# A nanobody against a Pseudomonadota toxin

The starting design is a nanobody that rests its three CDR loops against helices and a strand of a toxin from Pseudomonadota.

Target sequence: MSSYKLTANAKEDLYRIYEYGVTTFGEQQADTYFARLTDAFANIAYNPLLYPAVDHIRPGYRRCPCGSDSIYYRIKATHVEIVAIIKGQNVEIWL

Starting nanobody: QVQLVESGGGLVQAGGSLRLSCAASGRTGDILYEGWFRRAPGKEREFVATIWHVIGKTFYTDSVKGRFTISRDHAKNTVSLQMNSLRPEDTAVYYCAASDQFFNPYRPEGWQYWGQGTRVTVSA

In silico complex, binder last:
């Protein structure tokens, strides 16, 4: 039983990030970063309240930083929903 | 609700080859990963290889890179592991696994469906 799920948008973000990594840094580095991102999903699901809420951006959302990306998620009744993975050093959100 | 059935295990001499197959049945349309793990005597189950269904990306543990190849046959809904240049340390029970969720593929904890295993013995 999974305690998190990715939206279609988040899956597309993950594919985009992986492809960028392969093109820019090479396959080995892209593989490592992919594993890091997917570990972050599991960590979010384990302790979903640990990471800051970002209600000023979107009510009910929280943000987990991972490398050069931010993982946006919301807590649902039975699981954590990973909504988007967006590149960004700043707090402004493209959502 | 996914069933996995392995085949192809056996006894082979060092330097030889084997091809393992994993047939998937049931509700397979949502499977994102299929892969292989192995357990040597006295050791924990370790990652061998996985294939990411949508883009065909493959991942391998370092000790098998260049020797093992994972591949997928869409028409037969099977995943295979071609094992070449086998060594005695490749001796293990090999397990097919699958998941309908993204997670770190190197970790066994995220895999949802498992086969019963097929024994591979590589003699010196």
């Amino acid at each position: 039983m999974s305690s998190y799920k990715l939206t279609a948008n988040a899956k597309e973000d993950l594919y985009r990030i992986y492809e960028y990594g392969v093109t820019t840094f090479g396959e080995q580095q892209a593989d490592t970063y992919f594993a890091r991102l997917t570990d972050a999903f599991a960590n979010i699901a384990y302790n979903p309240l640990l990471y800051p809420a970002v209600d000023h951006i979107r009510p009910g959302y929280r943000r987990c930083p991972c490398g050069s990306d931010s993982i946006y998620y919301r807590i649902k009744a039975t699981h954590v929903e990973i909504v988007a993975i967006i590149k960004g050093q700043n707090v402004e959100i493209w959502l | 609700q996914v069933q996995l059935v392995e085949s192809g295990g056996g006894l082979v001499q060092a330097g030889g080859s084997l091809r393992l197959s994993c047939a998937a049945s049931g509700r397979t349309g949502d499977i994102l990963y299929e892969g292989w793990f192995r357990r040597a005597p006295g050791k924990e189950r370790e990652f061998v290889a996985t294939i990411w269904h949508v883009i065909g990306k493959t991942f391998y543990t370092d000790s098998v890179k260049g020797r093992f190849t994972i591949s997928r046959d869409h028409a037969k809904n099977t995943v295979s592991l071609q094992m070449n240049s086998l060594r005695p340390e490749d001796t293990a029970v090999y397990y097919c696994a699958a998941s309908d969720q993204f997670f770190n593929p190197y970790r066994p904890e995220g895999w949802q469906y498992w086969g019963q295993g097929t024994r591979v013995t590589v003699s010196a």

Numbering is sequential along each chain, without an antibody scheme. All structures and binding effects here come from structure prediction, with no laboratory measurement.

The binder's Y33, W52, V54, I55, F59 and P105 together cover target Y15, Y18 and F34, while binder K57 pairs with target E27 and D31. In CDR3, Q101 and F102 hydrogen-bond to target Y4, and N104 and R107 reach target D39. Each trial makes substitutions in the baseline, the best binder so far.

## Trial 1

What do Q101->R and R107->K do?

The design ranks lower. Q101 hydrogen-bonds to the backbone of target Y4 and R107 forms a salt bridge with target D39, but the variant cannot be placed reliably. Disturbing either link could be responsible.

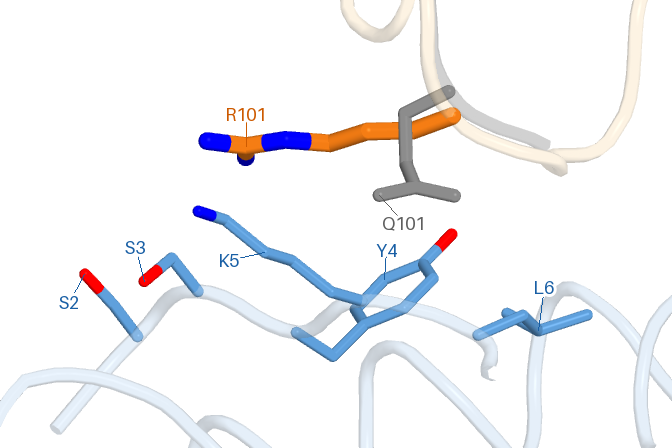
Q101->R near target Y4 and K5, with the old side chain gray, the new one orange and target residues blue. Dashes in these pictures mark polar contacts in a single prediction; the text counts only contacts that most of the models share.

## Trial 2

How do F59->M, F102->M and N104->L fare?

They rank lower, with an uncertain pose. In the baseline, both phenylalanines touch target F34, and N104 hydrogen-bonds to target D39. Flexible methionines may replace the rings poorly, and leucine's side chain cannot hydrogen-bond.

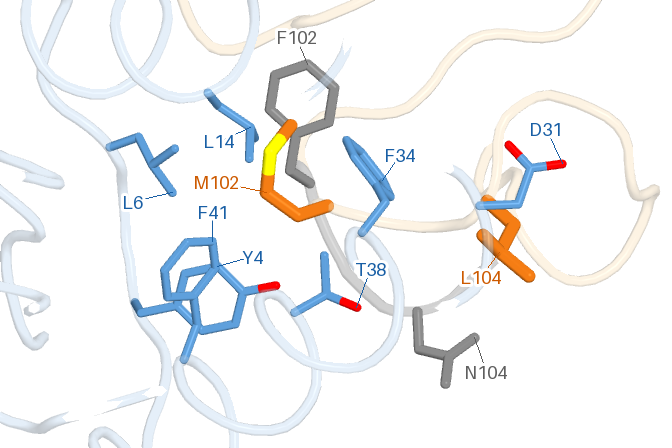
F102->M and N104->L near target L14, F34 and T38.

## Trial 3

What follows from F59->R with R107->E?

This pair ranks lower, and no dependable pose emerges. Arginine brings charge where a ring meets target F34, while glutamate turns the partner of target D39 into a like charge. Either could be costly.

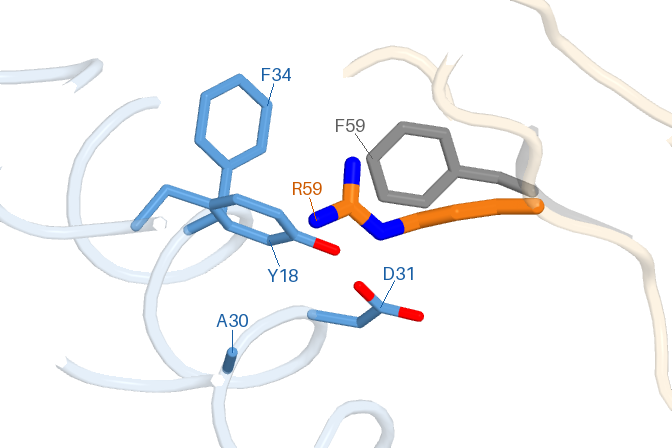
F59->R, overlaid on the baseline pose, near target D31 and F34.

## Trial 4

Where do G56->R and D100->E leave the design?

It ranks higher, and both substitutions enter the baseline. Neither old residue has a steady contact, whereas R56 lies against target Y15 and E100 grazes target Y4.

The pose also shifts. Binder D30 gains a salt bridge to target K5 and V54 reaches target K11, while Y33 draws away from target F34 and W52 leaves target Y15 and Y18. The gain may reflect this rearrangement, and neither substitution can be credited alone.

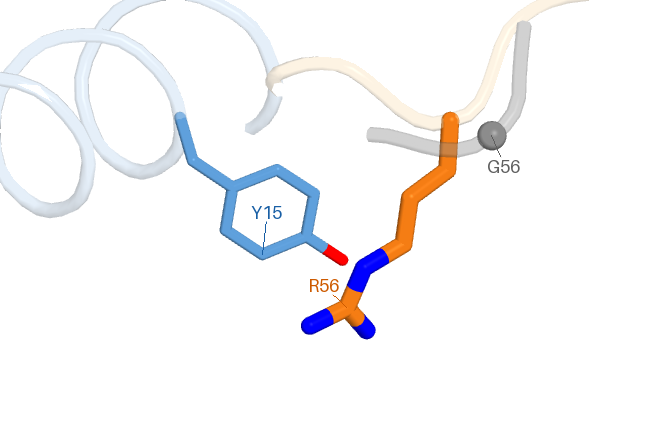
G56->R beside target Y15, with the old binder overlaid on the new pose.

## Trial 5

What happens with D30->Y and V54->F?

The variant ranks far lower and has no trustworthy placement. Tyrosine lacks the charge that pairs D30 with target K5, and phenylalanine may be too bulky where V54 fits against target K11 and L14.

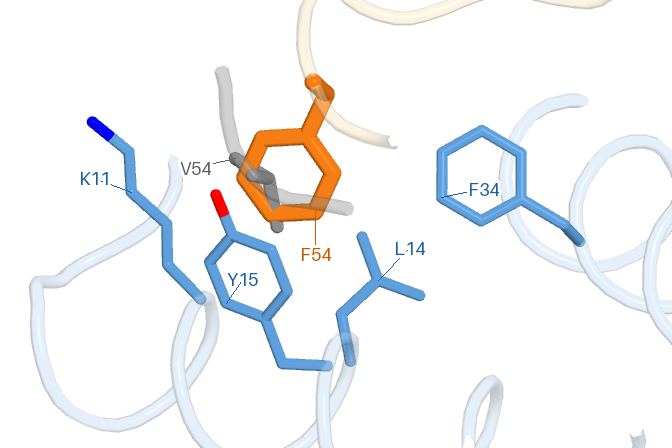
V54->F near target K11, L14 and Y15.

## Trial 6

How does the design respond to V54->L, E100->R and F102->R?

It ranks far lower, its pose unresolved. Baseline F102 nestles among target Y4, L6, L14, F34, T38 and F41. Burying a charge in that largely hydrophobic pocket is a plausible cause, though enlarging V54 or reversing E100's charge may contribute.

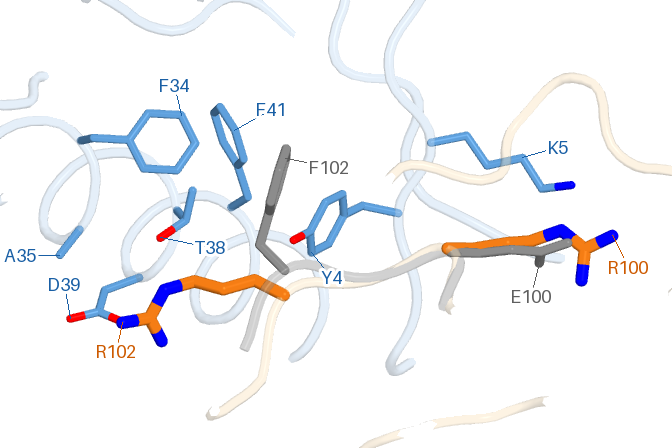
F102->R and E100->R, overlaid on the baseline pose, near target Y4, F34 and F41.

## Trial 7

What is the effect of D30->S and V54->T?

The ranking is far lower, and the binder finds no convincing position. Serine gives up the charge facing target K5. Threonine keeps valine's shape but brings a hydroxyl toward target L14, which probably prefers a nonpolar neighbor.

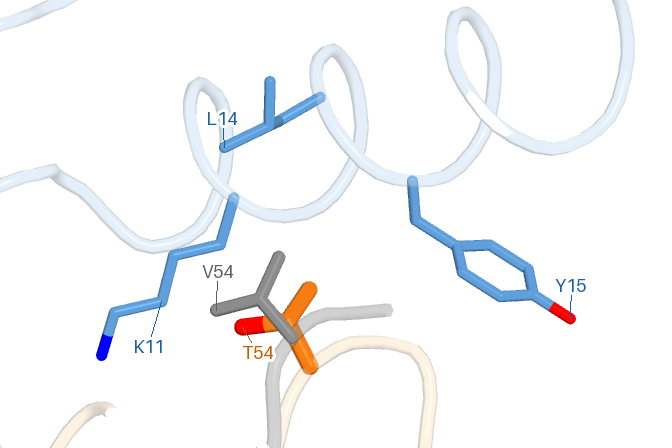
V54->T, overlaid on the baseline pose, near target K11 and L14.

## Trial 8

How do D30->N, I55->L and E100->A compare with the baseline?

They rank far lower, leaving the new contacts unknown. Asparagine cannot form D30's salt bridge with target K5, leucine rebranches the side chain touching target Y18 and F34, and alanine shortens one that skims target Y4. Their effects cannot be separated.

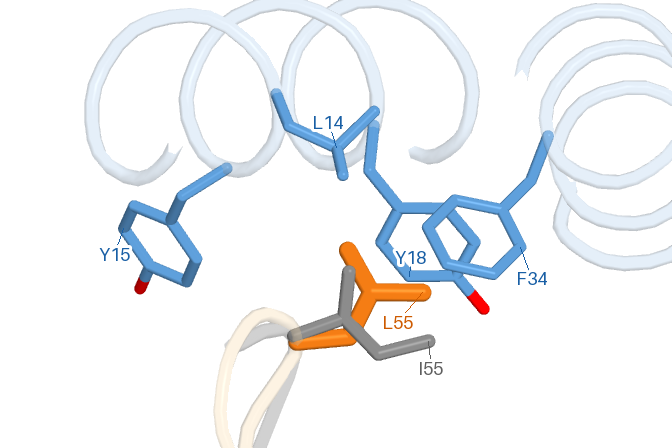
I55->L, overlaid on the baseline pose, near target Y18 and F34.

## Trial 9

What does W52->N do?

The design ranks far higher, and N52 joins the baseline. Tryptophan leans on target F34, which asparagine only brushes, so the contacts do not explain the gain. Perhaps the large ring, having lost its tyrosine partners in trial 4, crowds the shifted pose.

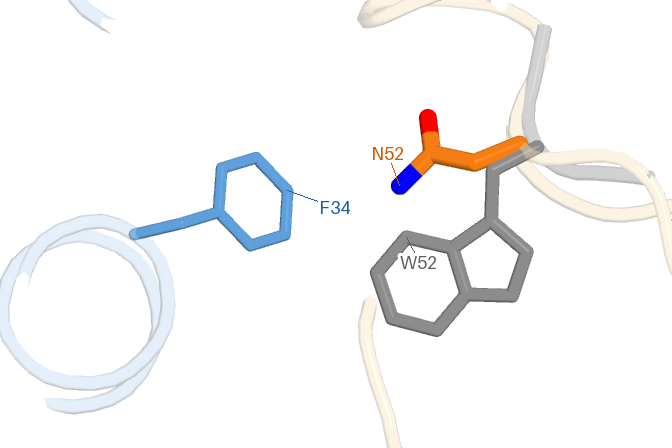
W52->N beside target F34.

## Trial 10

What comes of D30->Y, L32->K and Y33->H?

Together they rank far lower, without a reliable pose. The acid facing target K5 disappears, and lysine arrives where L32 lightly meets target L6 and K11, possibly adding repulsion. Y33 has only marginal contact with target F34 to lose.

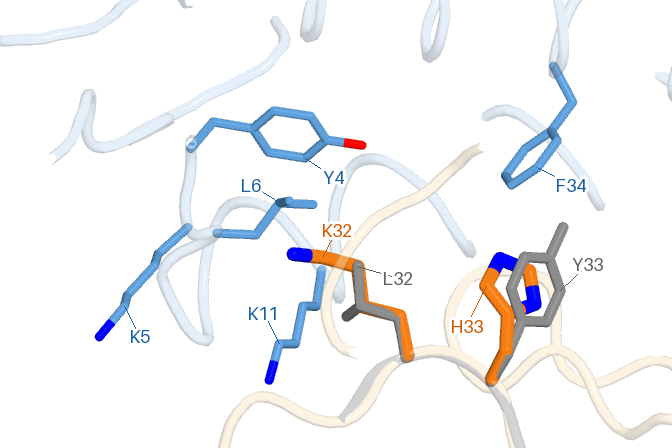
Y33->H and L32->K, overlaid on the baseline pose, near target L6, K11 and F34.

## Trial 11

Where do Y33->M and V54->W rank?

They rank far lower, and the complex is poorly defined. Tryptophan may overfill valine's place against target K11 and L14, although removing the Y33 ring near target F34 could also matter.

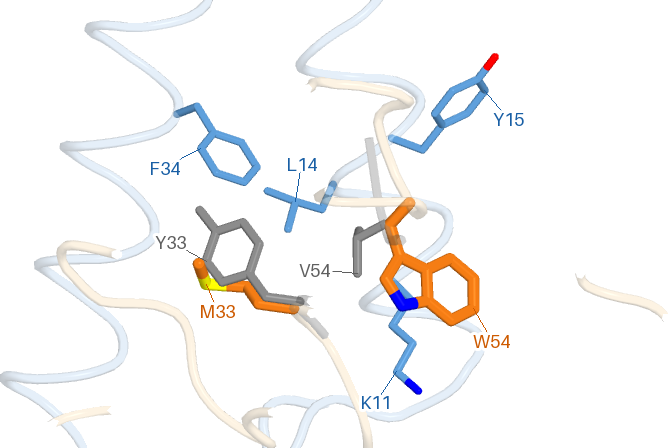
V54->W and Y33->M near target K11, L14 and F34.

## Trial 12

What results from G29->D and E34->M?

The ranking is about level, so the baseline stays. Position 29 hydrogen-bonds to target K11 through its backbone, which aspartate preserves, and binder position 34 has no steady contact either way. Binder R56 loses a salt bridge to target E12 and K57 stops resting against target E27, at no evident net cost.

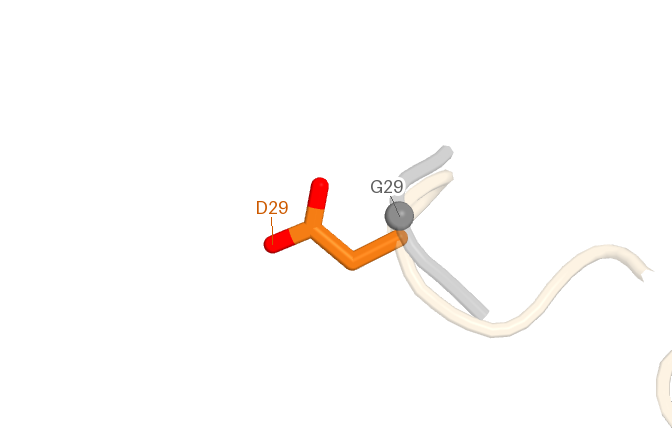
G29->D, with no target residue near enough to show.

## Trial 13

How does V54->R combine with F102->L?

The combination ranks far lower, and its placement is doubtful. Arginine puts a long, positive side chain where valine meets target K11 and L14. Leucine stays hydrophobic but may underfill the pocket that F102 occupies.

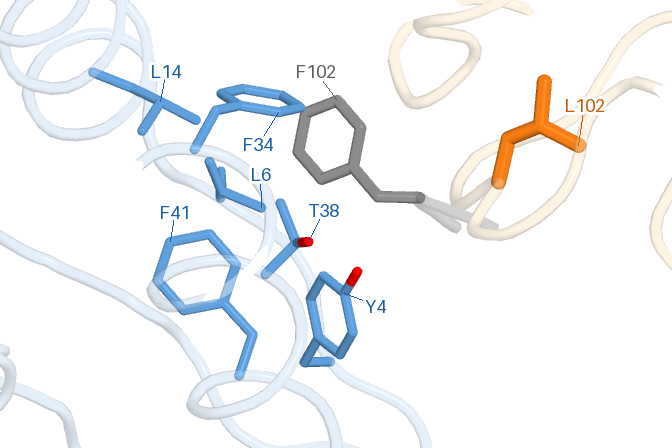
F102->L, overlaid on the baseline pose, among target L6, L14, F34 and F41.

## Trial 14

What does G29->D do alone?

It ranks about the same and is not carried forward. The backbone bond to target K11 persists, while R56 again loses its bridge to target E12. A bond that needs no side chain may explain the tolerance.

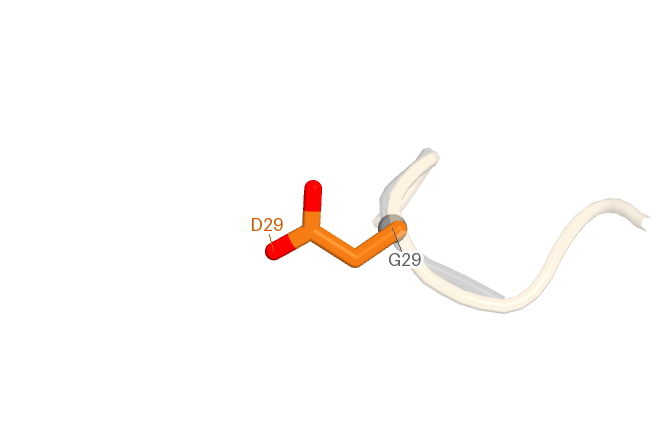
G29->D, with no target residue within drawing range.

## Trial 15

What happens with H53->L, P108->Q and W111->Y?

The design ranks higher, and all three pass into the baseline. None has steady target contact before or after. Meanwhile R56 loses its bridge to target E12, and K57 loses its hydrogen bond to target Y18 and its close fit against target E27. The contacts do not account for the gain, which might come from altered loop shape.

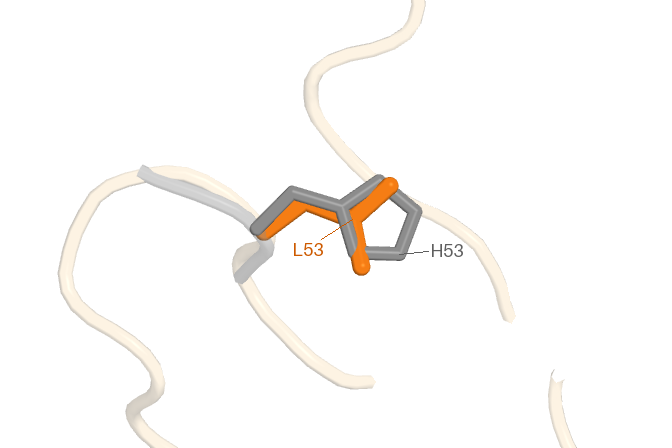
H53->L, with no target residue close enough to appear.

## Trial 16

How do D30->Y, I55->L and R56->S fare?

This variant ranks lower. Y30 touches target K5 and L6 and hydrogen-bonds to target E81, but the salt bridge is gone. L55 adds target Y15 to its neighbors, while S56 loses arginine's faint contact there.

Although binder L32, V54 and K57 gain contacts, F102 no longer presses against target Y4 and L6. The lost charge pair and looser pocket may outweigh the additions.

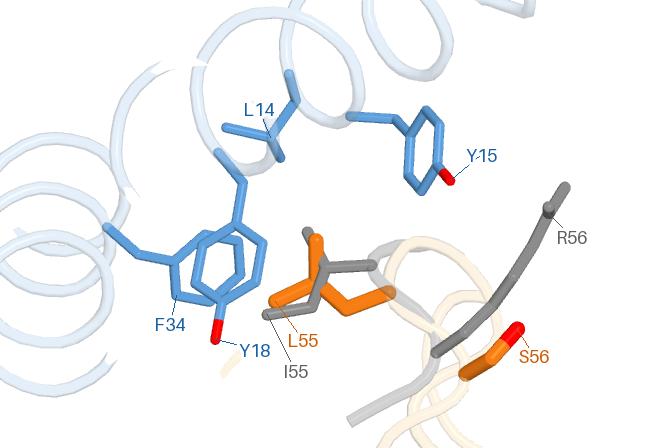
I55->L and R56->S near target Y15, Y18 and F34.

## Trial 17

What follows from I55->V, R56->F and K57->E?

The result ranks far lower, with no credible pose. K57 bridges to target E27 and D31, so glutamate there would probably be repelled. Trimming I55 beside target Y18 and F34, or replacing R56 near target Y15, may add to the cost.

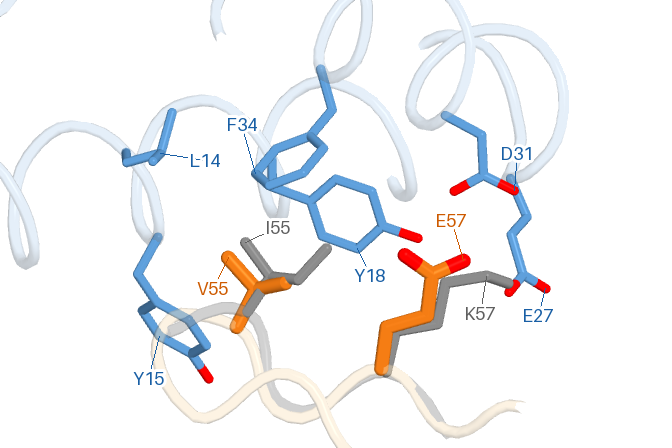
I55->V and K57->E, overlaid on the baseline pose, near target Y18, E27 and D31.

## What this target wants

The best design comes from trial 15 and ranks far higher than the start, with a confidently predicted interface. It carries W52->N, H53->L, G56->R, D100->E, P108->Q and W111->Y.

Final nanobody: QVQLVESGGGLVQAGGSLRLSCAASGRTGDILYEGWFRRAPGKEREFVATINLVIRKTFYTDSVKGRFTISRDHAKNTVSLQMNSLRPEDTAVYYCAASEQFFNPYRQEGYQYWGQGTRVTVSA

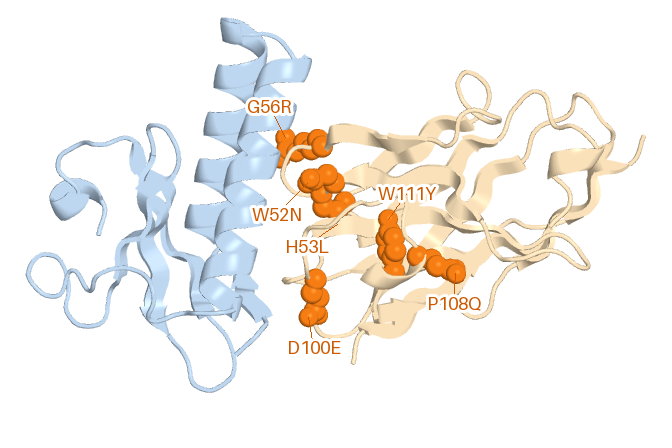
The final complex, with the target pale blue, the binder pale orange and side chains that differ from the start as orange spheres.

The predictions favor a hydrophobic center: aromatic F102 in the pocket around target L6, L14, F34 and F41, compact V54 against target K11 and L14, and branched I55 against target Y18 and F34. Around it they favor complementary charges, with acidic D30 facing target K5 and basic K57 facing target E27 and D31. Hydrogen bonds link Q101 and the F102 backbone to target Y4, and the G29 backbone to target K11.

Designs that remove those charges, replace F102, or make position 54 larger or more polar rank lower, though always with other substitutions present. The one gain traced to a single substitution is at binder position 52, where the predictions favor a small, polar asparagine over a bulky tryptophan.